Scientist: The target is a stress responsive alpha/beta barrel protein from Capnocytophaga, possibly just one domain of it, and the binder is an antibody Fv.

Target: MRKLTFLAGALIALVLTACGKKAPVLYDKEGFKETIALFNDSPVKDKEFLLVYFQSEKALEDNTLHFGRFIYPDNDKMVKQEFNFPKEWKDATALDNVKKEGEFFKLKDINTDKVVEKVKEGIEKFKDEFPDYENFNVSCIFLESDGTAGGYKVGFRMEFTEIGKGKSYQRIGRKRTVTTTYYRVLAEQKDGEWTFESEEK

Starting Fv: VH: EVQLQQSGPVLVKPGASVKISCKASGYTFTDYKMHWVRQSNGKSLEWIGRIDPRFYDESYKHNFKDKASLTVDKSSSTAYMELHSLTSEDSAVYYCAREGYDYWGQGTTLTVSS VL: QAVVTQESALTTSPGETVTLTCRSSTGAVREGHYVNWVQEKPDHLFTGLIAGTSYRLPGVPARFSGSLIGDKAALTITGAQTEDEAIYFCALRDRKIWVFGGGTKLTVL

A model of the two together, with the target as the first chain:
Amino acid sequence: MRKLTFLAGALIALVLTACGKKAPVLYDKEGFKETIALFNDSPVKDKEFLLVYFQSEKALEDNTLHFGRFIYPDNDKMVKQEFNFPKEWKDATALDNVKKEGEFFKLKDINTDKVVEKVKEGIEKFKDEFPDYENFNVSCIFLESDGTAGGYKVGFRMEFTEIGKGKSYQRIGRKRTVTTTYYRVLAEQKDGEWTFESEEK
Amino acid sequence: EVQLQQSGPVLVKPGASVKISCKASGYTFTDYKMHWVRQSNGKSLEWIGRIDPRFYDESYKHNFKDKASLTVDKSSSTAYMELHSLTSEDSAVYYCAREGYDYWGQGTTLTVSS
Amino acid sequence: QAVVTQESALTTSPGETVTLTCRSSTGAVREGHYVNWVQEKPDHLFTGLIAGTSYRLPGVPARFSGSLIGDKAALTITGAQTEDEAIYFCALRDRKIWVFGGGTKLTVL
Repeated sequence: MRKLTFLAGALIALVLTACGKKAPVLYDKEGFKETIALFNDSPVKDKEFLLVYFQSEKALEDNTLHFGRFIYPDNDKMVKQEFNFPKEWKDATALDNVKKEGEFFKLKDINTDKVVEKVKEGIEKFKDEFPDYENFNVSCIFLESDGTAGGYKVGFRMEFTEIGKGKSYQRIGRKRTVTTTYYRVLAEQKDGEWTFESEEK
Repeated sequence: EVQLQQSGPVLVKPGASVKISCKASGYTFTDYKMHWVRQSNGKSLEWIGRIDPRFYDESYKHNFKDKASLTVDKSSSTAYMELHSLTSEDSAVYYCAREGYDYWGQGTTLTVSS
Repeated sequence: QAVVTQESALTTSPGETVTLTCRSSTGAVREGHYVNWVQEKPDHLFTGLIAGTSYRLPGVPARFSGSLIGDKAALTITGAQTEDEAIYFCALRDRKIWVFGGGTKLTVL
């Protein structure tokens, strides 16, 4: 009895420690700060980046770190390295004919509060231009080198629904389902202006 | 005008690898994802995968995850598909298609013969 | 896994209206499936017609239209012409993968 209780406790504690960590929210200040802090003790901590890209798993209802992609120089080649939360790193793979032009940025150059502020600025700009939508969910944040040392631009991807049309009910044969219709945009700044491109499927 | 030009026909033995190219012109290459589709026996179409040249993002149908590798060369506006461990069942015509499926390459015939 | 089903063959005459359908084994076809329609003419000439259920691609004749009808996607040719004799595929996206239908051979006599 005491042996079984000890084994059960150890497995539960190990599982809770390994599996119980909550993924950080991508676009709130504490969550994005935690996201960047995660990579300060990682294979990419000292790299200089062309691109840093963070993504959630599910549209609309998932705004937490699930996946990361990092593009950086390794010797004379640009490489892609990918991460799955909480700890899975894939080997870096070469990107043929991607040239290092200009200067790149490092993790230490990232001002996490300002990144989140930029994303919120983009969302508010979208709301002003397109007032018929609601239920905004940022599913991706990316930082791309602007060619200057430590300089980068902020972009994001978000999903949203039309006001009053977030869910629908339907019967398919004998089964009733709930369907959520959503839209998606890629948001970037070009010449200081926010641009929004609908993403085709 | 938009054009997708594929590399020529390939004849190989089982177990080989091949790399098929798809050179795009007439549009901004990084604005569209590139899809790869094969047609077997002149009738059914099977989606293989797609690559986003903007963010280097790749997605594959499950049965092609270990069969196909998609890459791009932005400087030449060219997409590539490498096929590995070929068998006679991989004999087909392979197409690149721009996302939206509006423009297609002319096809690359792959014959895997023992 | 989703299976996408189309009529194997349809015959029409010049000037007639014909409707091709696209059904999914997993349920009703919706806007979120982003249904695309593609025409294959002889010698493997593939051309897009419709994207995102109903968006007629540039250069596509106005006689082609896409819609949802009941639980299916549909391609309607209003006033078929002899050059419309071709194989027509639908493709839909399901959970980040694309699935093509088996194609409909349209004969125009």

Where is the site?

Colleague: It lies mainly on strands, where a hydrophobic patch of Leu51, Tyr53, Phe142 and Leu186 sits near Glu144 and Glu188, and extends onto loops. Binder residues carry H: or L: for the heavy or light chain, and target residues have no prefix. Numbering is sequential along each chain, without an antibody scheme. All structures are computed rather than measured, and each outcome comes from comparing predicted interfaces.

Scientist: With the starting Fv as the template, what does L:Arg93Ser in CDR-L3 do?

Colleague: Predicted binding is about the same, so the template stays. The arginine lies against Lys201, which serine hardly reaches. Losing that contact may offset the relief of separating like charges.

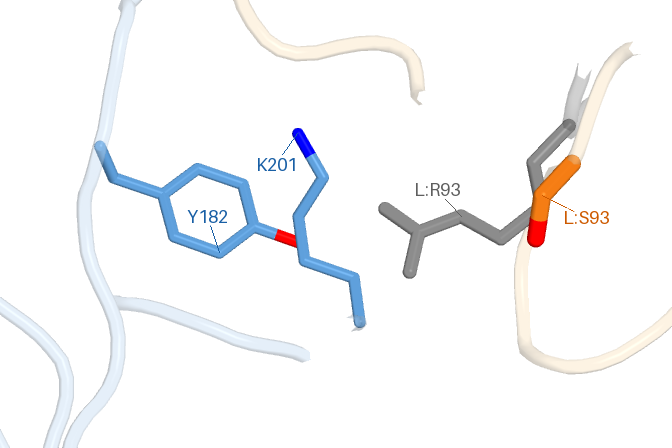
L:Arg93Ser is shown near Tyr182 and Lys201, with the old side chain gray, the new one orange and target residues blue. Dashes in these pictures mark polar contacts in a single prediction; only those that persist from model to model count as bonds in the text.

Scientist: What about H:Phe55Tyr, H:Gly100Asp, L:Arg30Gln and L:Tyr34Asp together?

Colleague: This mutant scores far below the template. In the template, H:Phe55 of CDR-H2 covers the hydrophobic patch and L:Tyr34 rests on Lys201, while H:Gly100 and L:Arg30 graze Glu200 and Gln170, respectively. The mutant cannot be placed reliably, so its contacts are unknown and no single substitution can be blamed.

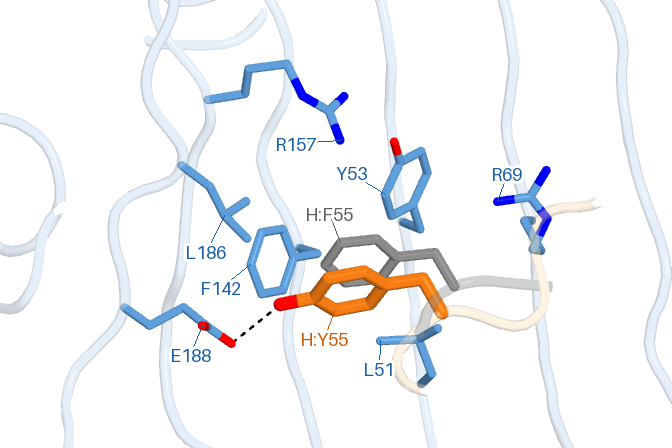
H:Phe55Tyr is shown with Leu51, Tyr53, Phe142 and Leu186.

Scientist: And L:Tyr34Asn alone, in CDR-L1?

Colleague: The predicted effect is neutral, and tyrosine stays. Packing against Lys201 gives way to a hydrogen bond with Glu200, apparently an even trade.

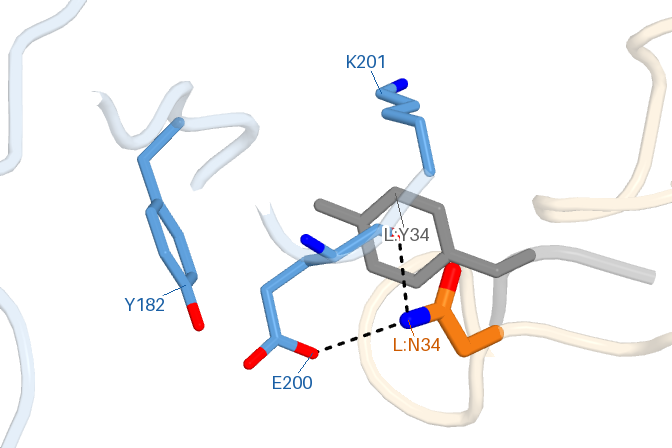
L:Tyr34Asn is shown with Tyr182, Glu200 and Lys201.

Scientist: How does H:Arg54Asn in CDR-H2 fare?

Colleague: Predicted affinity decreases, so it is dropped. Arginine forms salt bridges with Glu144 and Glu188, whereas the short, neutral asparagine scarcely reaches them, and the pose shifts. This acidic pair seems to need a long, positive partner.

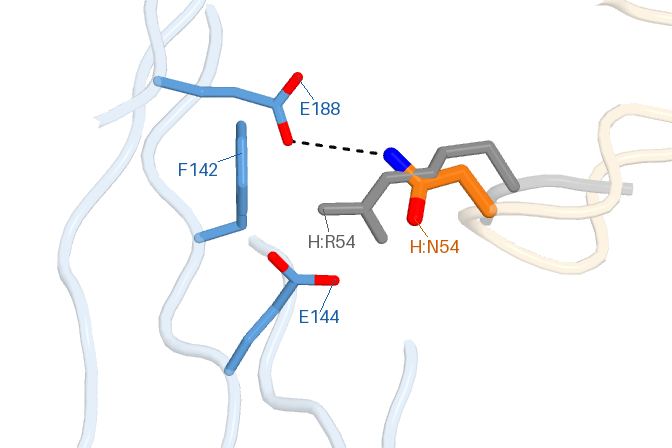
H:Arg54Asn is shown with Phe142, Glu144 and Glu188.

Scientist: What does H:Asp52Tyr do in the same loop?

Colleague: The modelled interface improves, and this mutant becomes the template. Aspartate has no lasting contact, but tyrosine lies against Glu199 and hydrogen bonds to it. Its longer reach and donor hydroxyl probably suit a glutamate better than another negative charge does.

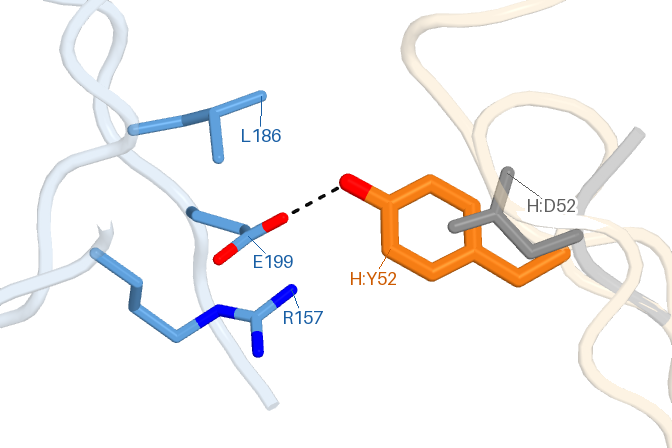
H:Asp52Tyr is shown with Arg157, Leu186 and Glu199.

Scientist: And the combination of H:Phe55Met, H:Glu99Gln, L:Arg30Ser and L:Tyr34Glu?

Colleague: Predicted binding is weaker, and none is kept. Methionine retains phenylalanine's contacts, H:Gln99 settles against Glu200, L:Glu34 against Lys201, and H:Tyr56 gains Leu51. However, L:Ser30 loses the contact that arginine makes with Thr179 in this template, and H:Tyr52 no longer packs against Glu199. Those losses may matter, but the four substitutions cannot be separated.

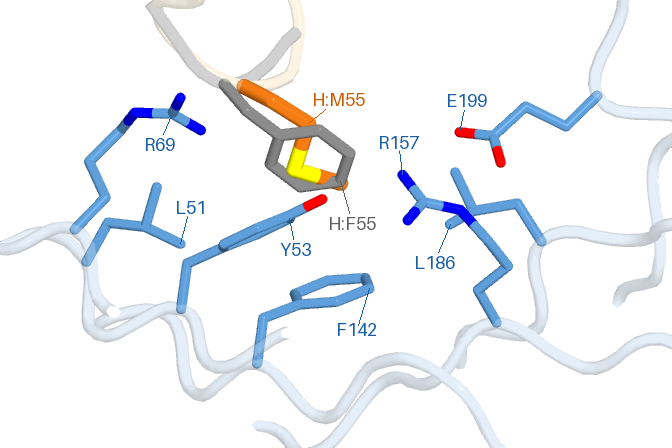
H:Phe55Met is shown with Tyr53, Arg69, Phe142 and Leu186.

Scientist: What happens with L:Arg30His in CDR-L1?

Colleague: It scores level with the template, which stays. Histidine rests on Thr179 as arginine does, so a full positive charge seems unnecessary here.

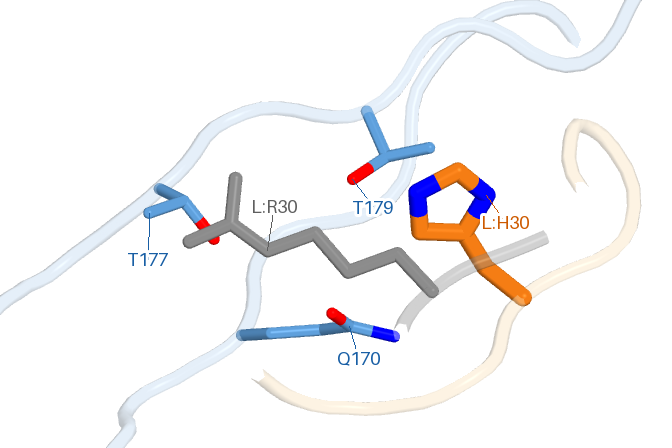
L:Arg30His is shown with Gln170, Thr177 and Thr179.

Scientist: How about L:Trp98Ser in CDR-L3?

Colleague: Predicted affinity increases, making this the template. Neither side chain has a steady contact with the target, so the effect is presumably indirect. Lys201 changes partners, losing L:Arg93 while gaining packing from H:Tyr32 and H:Glu99 and a hydrogen bond from L:Tyr34 to its backbone. Removing the bulky ring may let neighboring loops settle differently around the target's C-terminus.

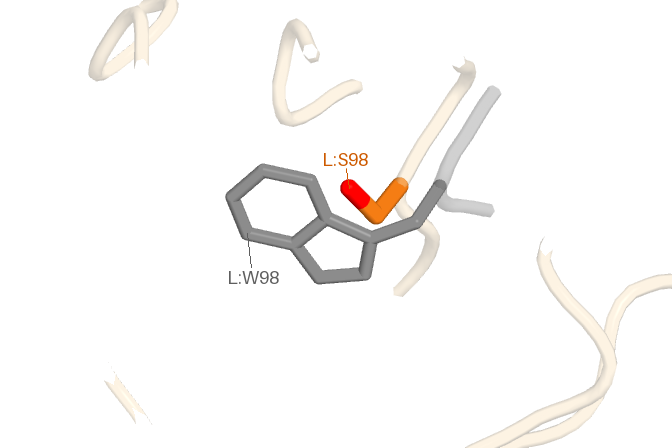
L:Trp98Ser is shown with no target residue close enough to draw.

Scientist: What does H:Phe55Trp do on its own?

Colleague: The modelled interface deteriorates sharply, so phenylalanine stays. Tryptophan still covers Tyr53, Phe142 and Leu186 and adds Leu51, while L:Arg93 gains a hydrogen bond to the Lys201 backbone. But H:Tyr52 loses its packing against Glu199, H:Tyr32 and H:Glu99 lose Lys201, and H:Glu99 meets the like-charged Glu200. The larger ring probably fits only by disturbing contacts elsewhere.

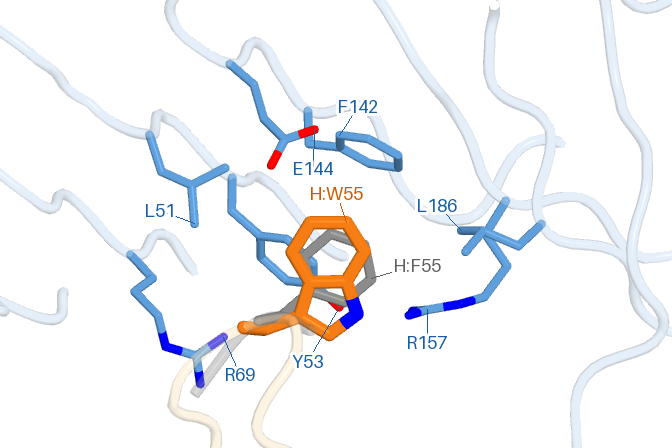
H:Phe55Trp is shown with Leu51, Tyr53, Phe142 and Leu186.

Scientist: And H:Tyr52Asn, H:Glu99Phe, L:Tyr34Asn and L:Arg95Phe together?

Colleague: The predicted effect is negative, and the template stands. H:Asn52 loses both the hydrogen bond and the packing with Glu199. L:Asn34 trades tyrosine's contacts with Glu200 and Lys201 for a hydrogen bond to Glu200, and H:Asp57 stops packing against Arg69. H:Phe99 keeps Lys201 and adds Glu200, while either residue at L:95 only brushes Glu57. Losing H:Tyr52 is a plausible cause, given its earlier benefit, but is not isolated here.

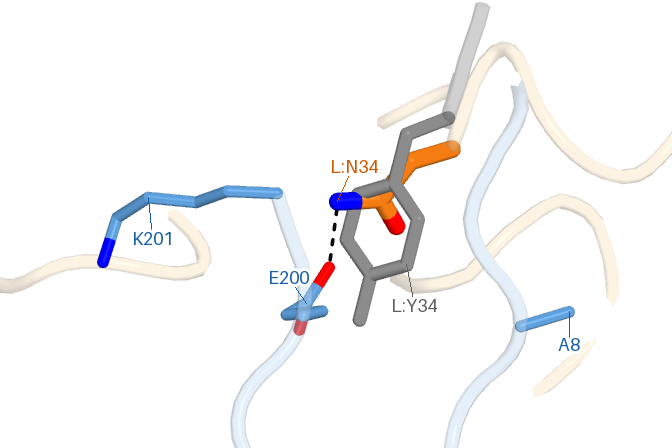
L:Tyr34Asn is shown with Ala8, Glu200 and Lys201.

Scientist: What about L:Arg30Thr?

Colleague: Predicted affinity is essentially unchanged, and arginine stays. Threonine gives up Thr179 and merely grazes Gln170, suggesting that the Thr179 contact contributes little.

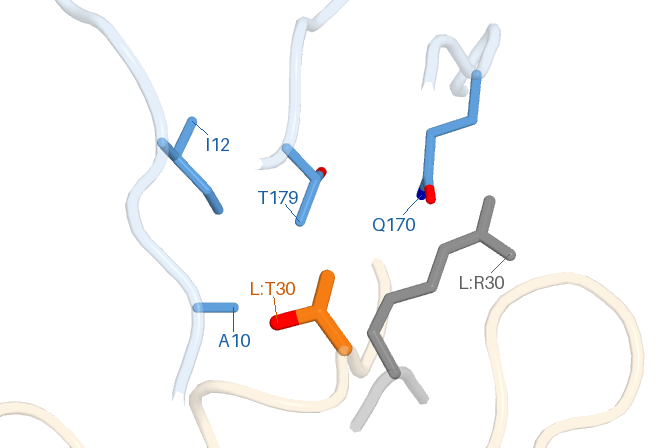
L:Arg30Thr is shown with Ala10, Ile12, Gln170 and Thr179.

Scientist: How does H:Glu99Asp in CDR-H3 fare?

Colleague: It scores about the same as the template and is not kept. The shorter acid still lies against Lys201. L:Tyr34 loses its packing and hydrogen bond with that lysine, apparently at little cost.

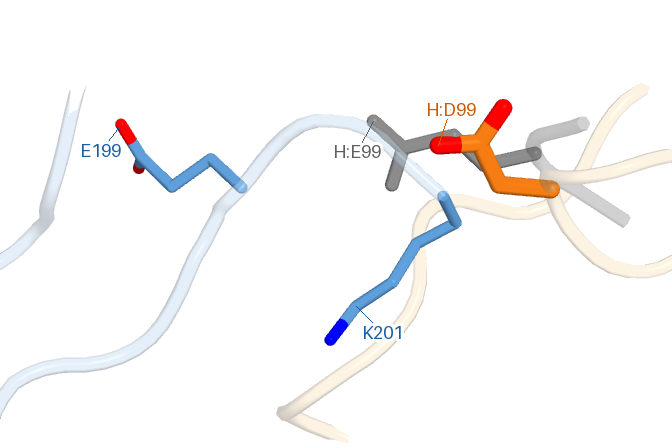
H:Glu99Asp is shown with Glu199 and Lys201.

Scientist: What comes of combining H:Tyr32Trp, H:Arg54Lys, H:Glu99Gln and L:Glu31Thr?

Colleague: Predicted binding is stronger, and all four enter the template. H:Trp32 in CDR-H1 keeps tyrosine's contact with Lys201. H:Lys54 preserves the salt bridges to Glu144 and Glu188 and also lies against Phe142 and Leu186. H:Gln99 retains Lys201 and adds a hydrogen bond to the Glu199 backbone, plausibly because an amide can donate where a carboxylate cannot. L:Thr31, like the glutamate before it, only skims the target. No substitution can take sole credit, and H:Glu99Gln also appears in an earlier mutant that scores below its template.

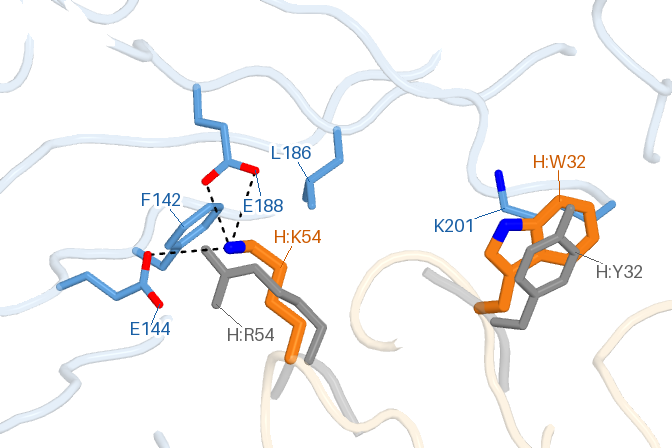
H:Arg54Lys and H:Tyr32Trp are shown with Phe142, Glu144, Leu186, Glu188 and Lys201.

Scientist: And the reversal, H:Lys54Arg?

Colleague: The modelled interface holds steady, so lysine stays. Arginine keeps the salt bridges without the packing against Phe142 and Leu186, while H:Phe55 loses Leu51 and L:Tyr34 loses Ala8. Charge and reach seem to be what matters here, so the preceding gain probably comes from among the other three substitutions.

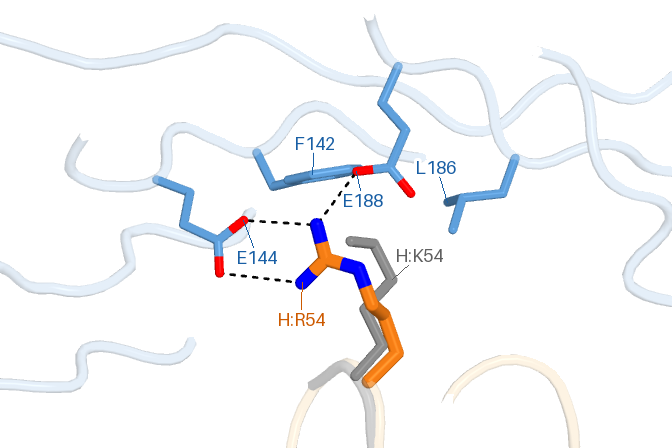
H:Lys54Arg is shown with Phe142, Glu144, Leu186 and Glu188.

Scientist: Which design is best overall?

Colleague: The current template, carrying H:Tyr32Trp, H:Asp52Tyr, H:Arg54Lys, H:Glu99Gln, L:Glu31Thr and L:Trp98Ser. It scores far above the start, and its interface is predicted with confidence.

Final Fv: VH: EVQLQQSGPVLVKPGASVKISCKASGYTFTDWKMHWVRQSNGKSLEWIGRIYPKFYDESYKHNFKDKASLTVDKSSSTAYMELHSLTSEDSAVYYCARQGYDYWGQGTTLTVSS VL: QAVVTQESALTTSPGETVTLTCRSSTGAVRTGHYVNWVQEKPDHLFTGLIAGTSYRLPGVPARFSGSLIGDKAALTITGAQTEDEAIYFCALRDRKISVFGGGTKLTVL

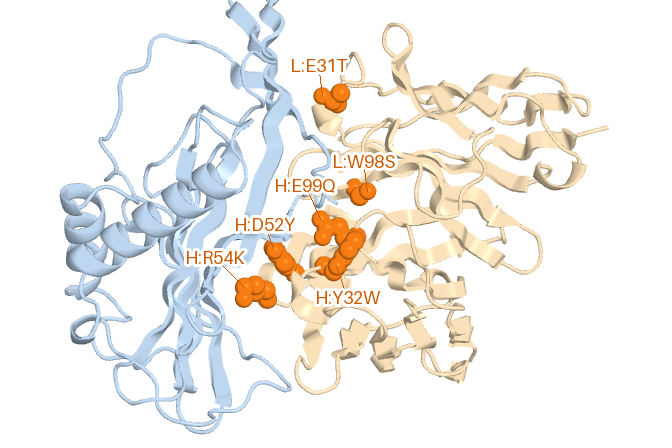
The whole final complex is shown with the target pale blue, the binder pale orange and side chains that differ from the start as orange spheres.

Scientist: What does this target want from a binder?

Colleague: The predictions favor an interface built on CDR-H2, with tyrosine at H:52 to reach Glu199, lysine or arginine at H:54 for Glu144 and Glu188, and phenylalanine at H:55 on the hydrophobic patch. Beside them, H:Tyr56 covers Ile71, Leu95 and Val98, while H:Asp57 and H:Glu58 pair with Arg69 and Lys80, respectively, though no mutant tests those three.

Around the target's C-terminus, they favor a small serine at L:98, probably acting indirectly. Tryptophan at H:32 and glutamine at H:99 are supported only as part of a group. L:30, L:34 and L:93 tolerate the single substitutions tried. The predictions argue against a short, neutral residue at H:54, tryptophan at H:55, and changes that pull H:Tyr52 off Glu199, even when they add contacts elsewhere.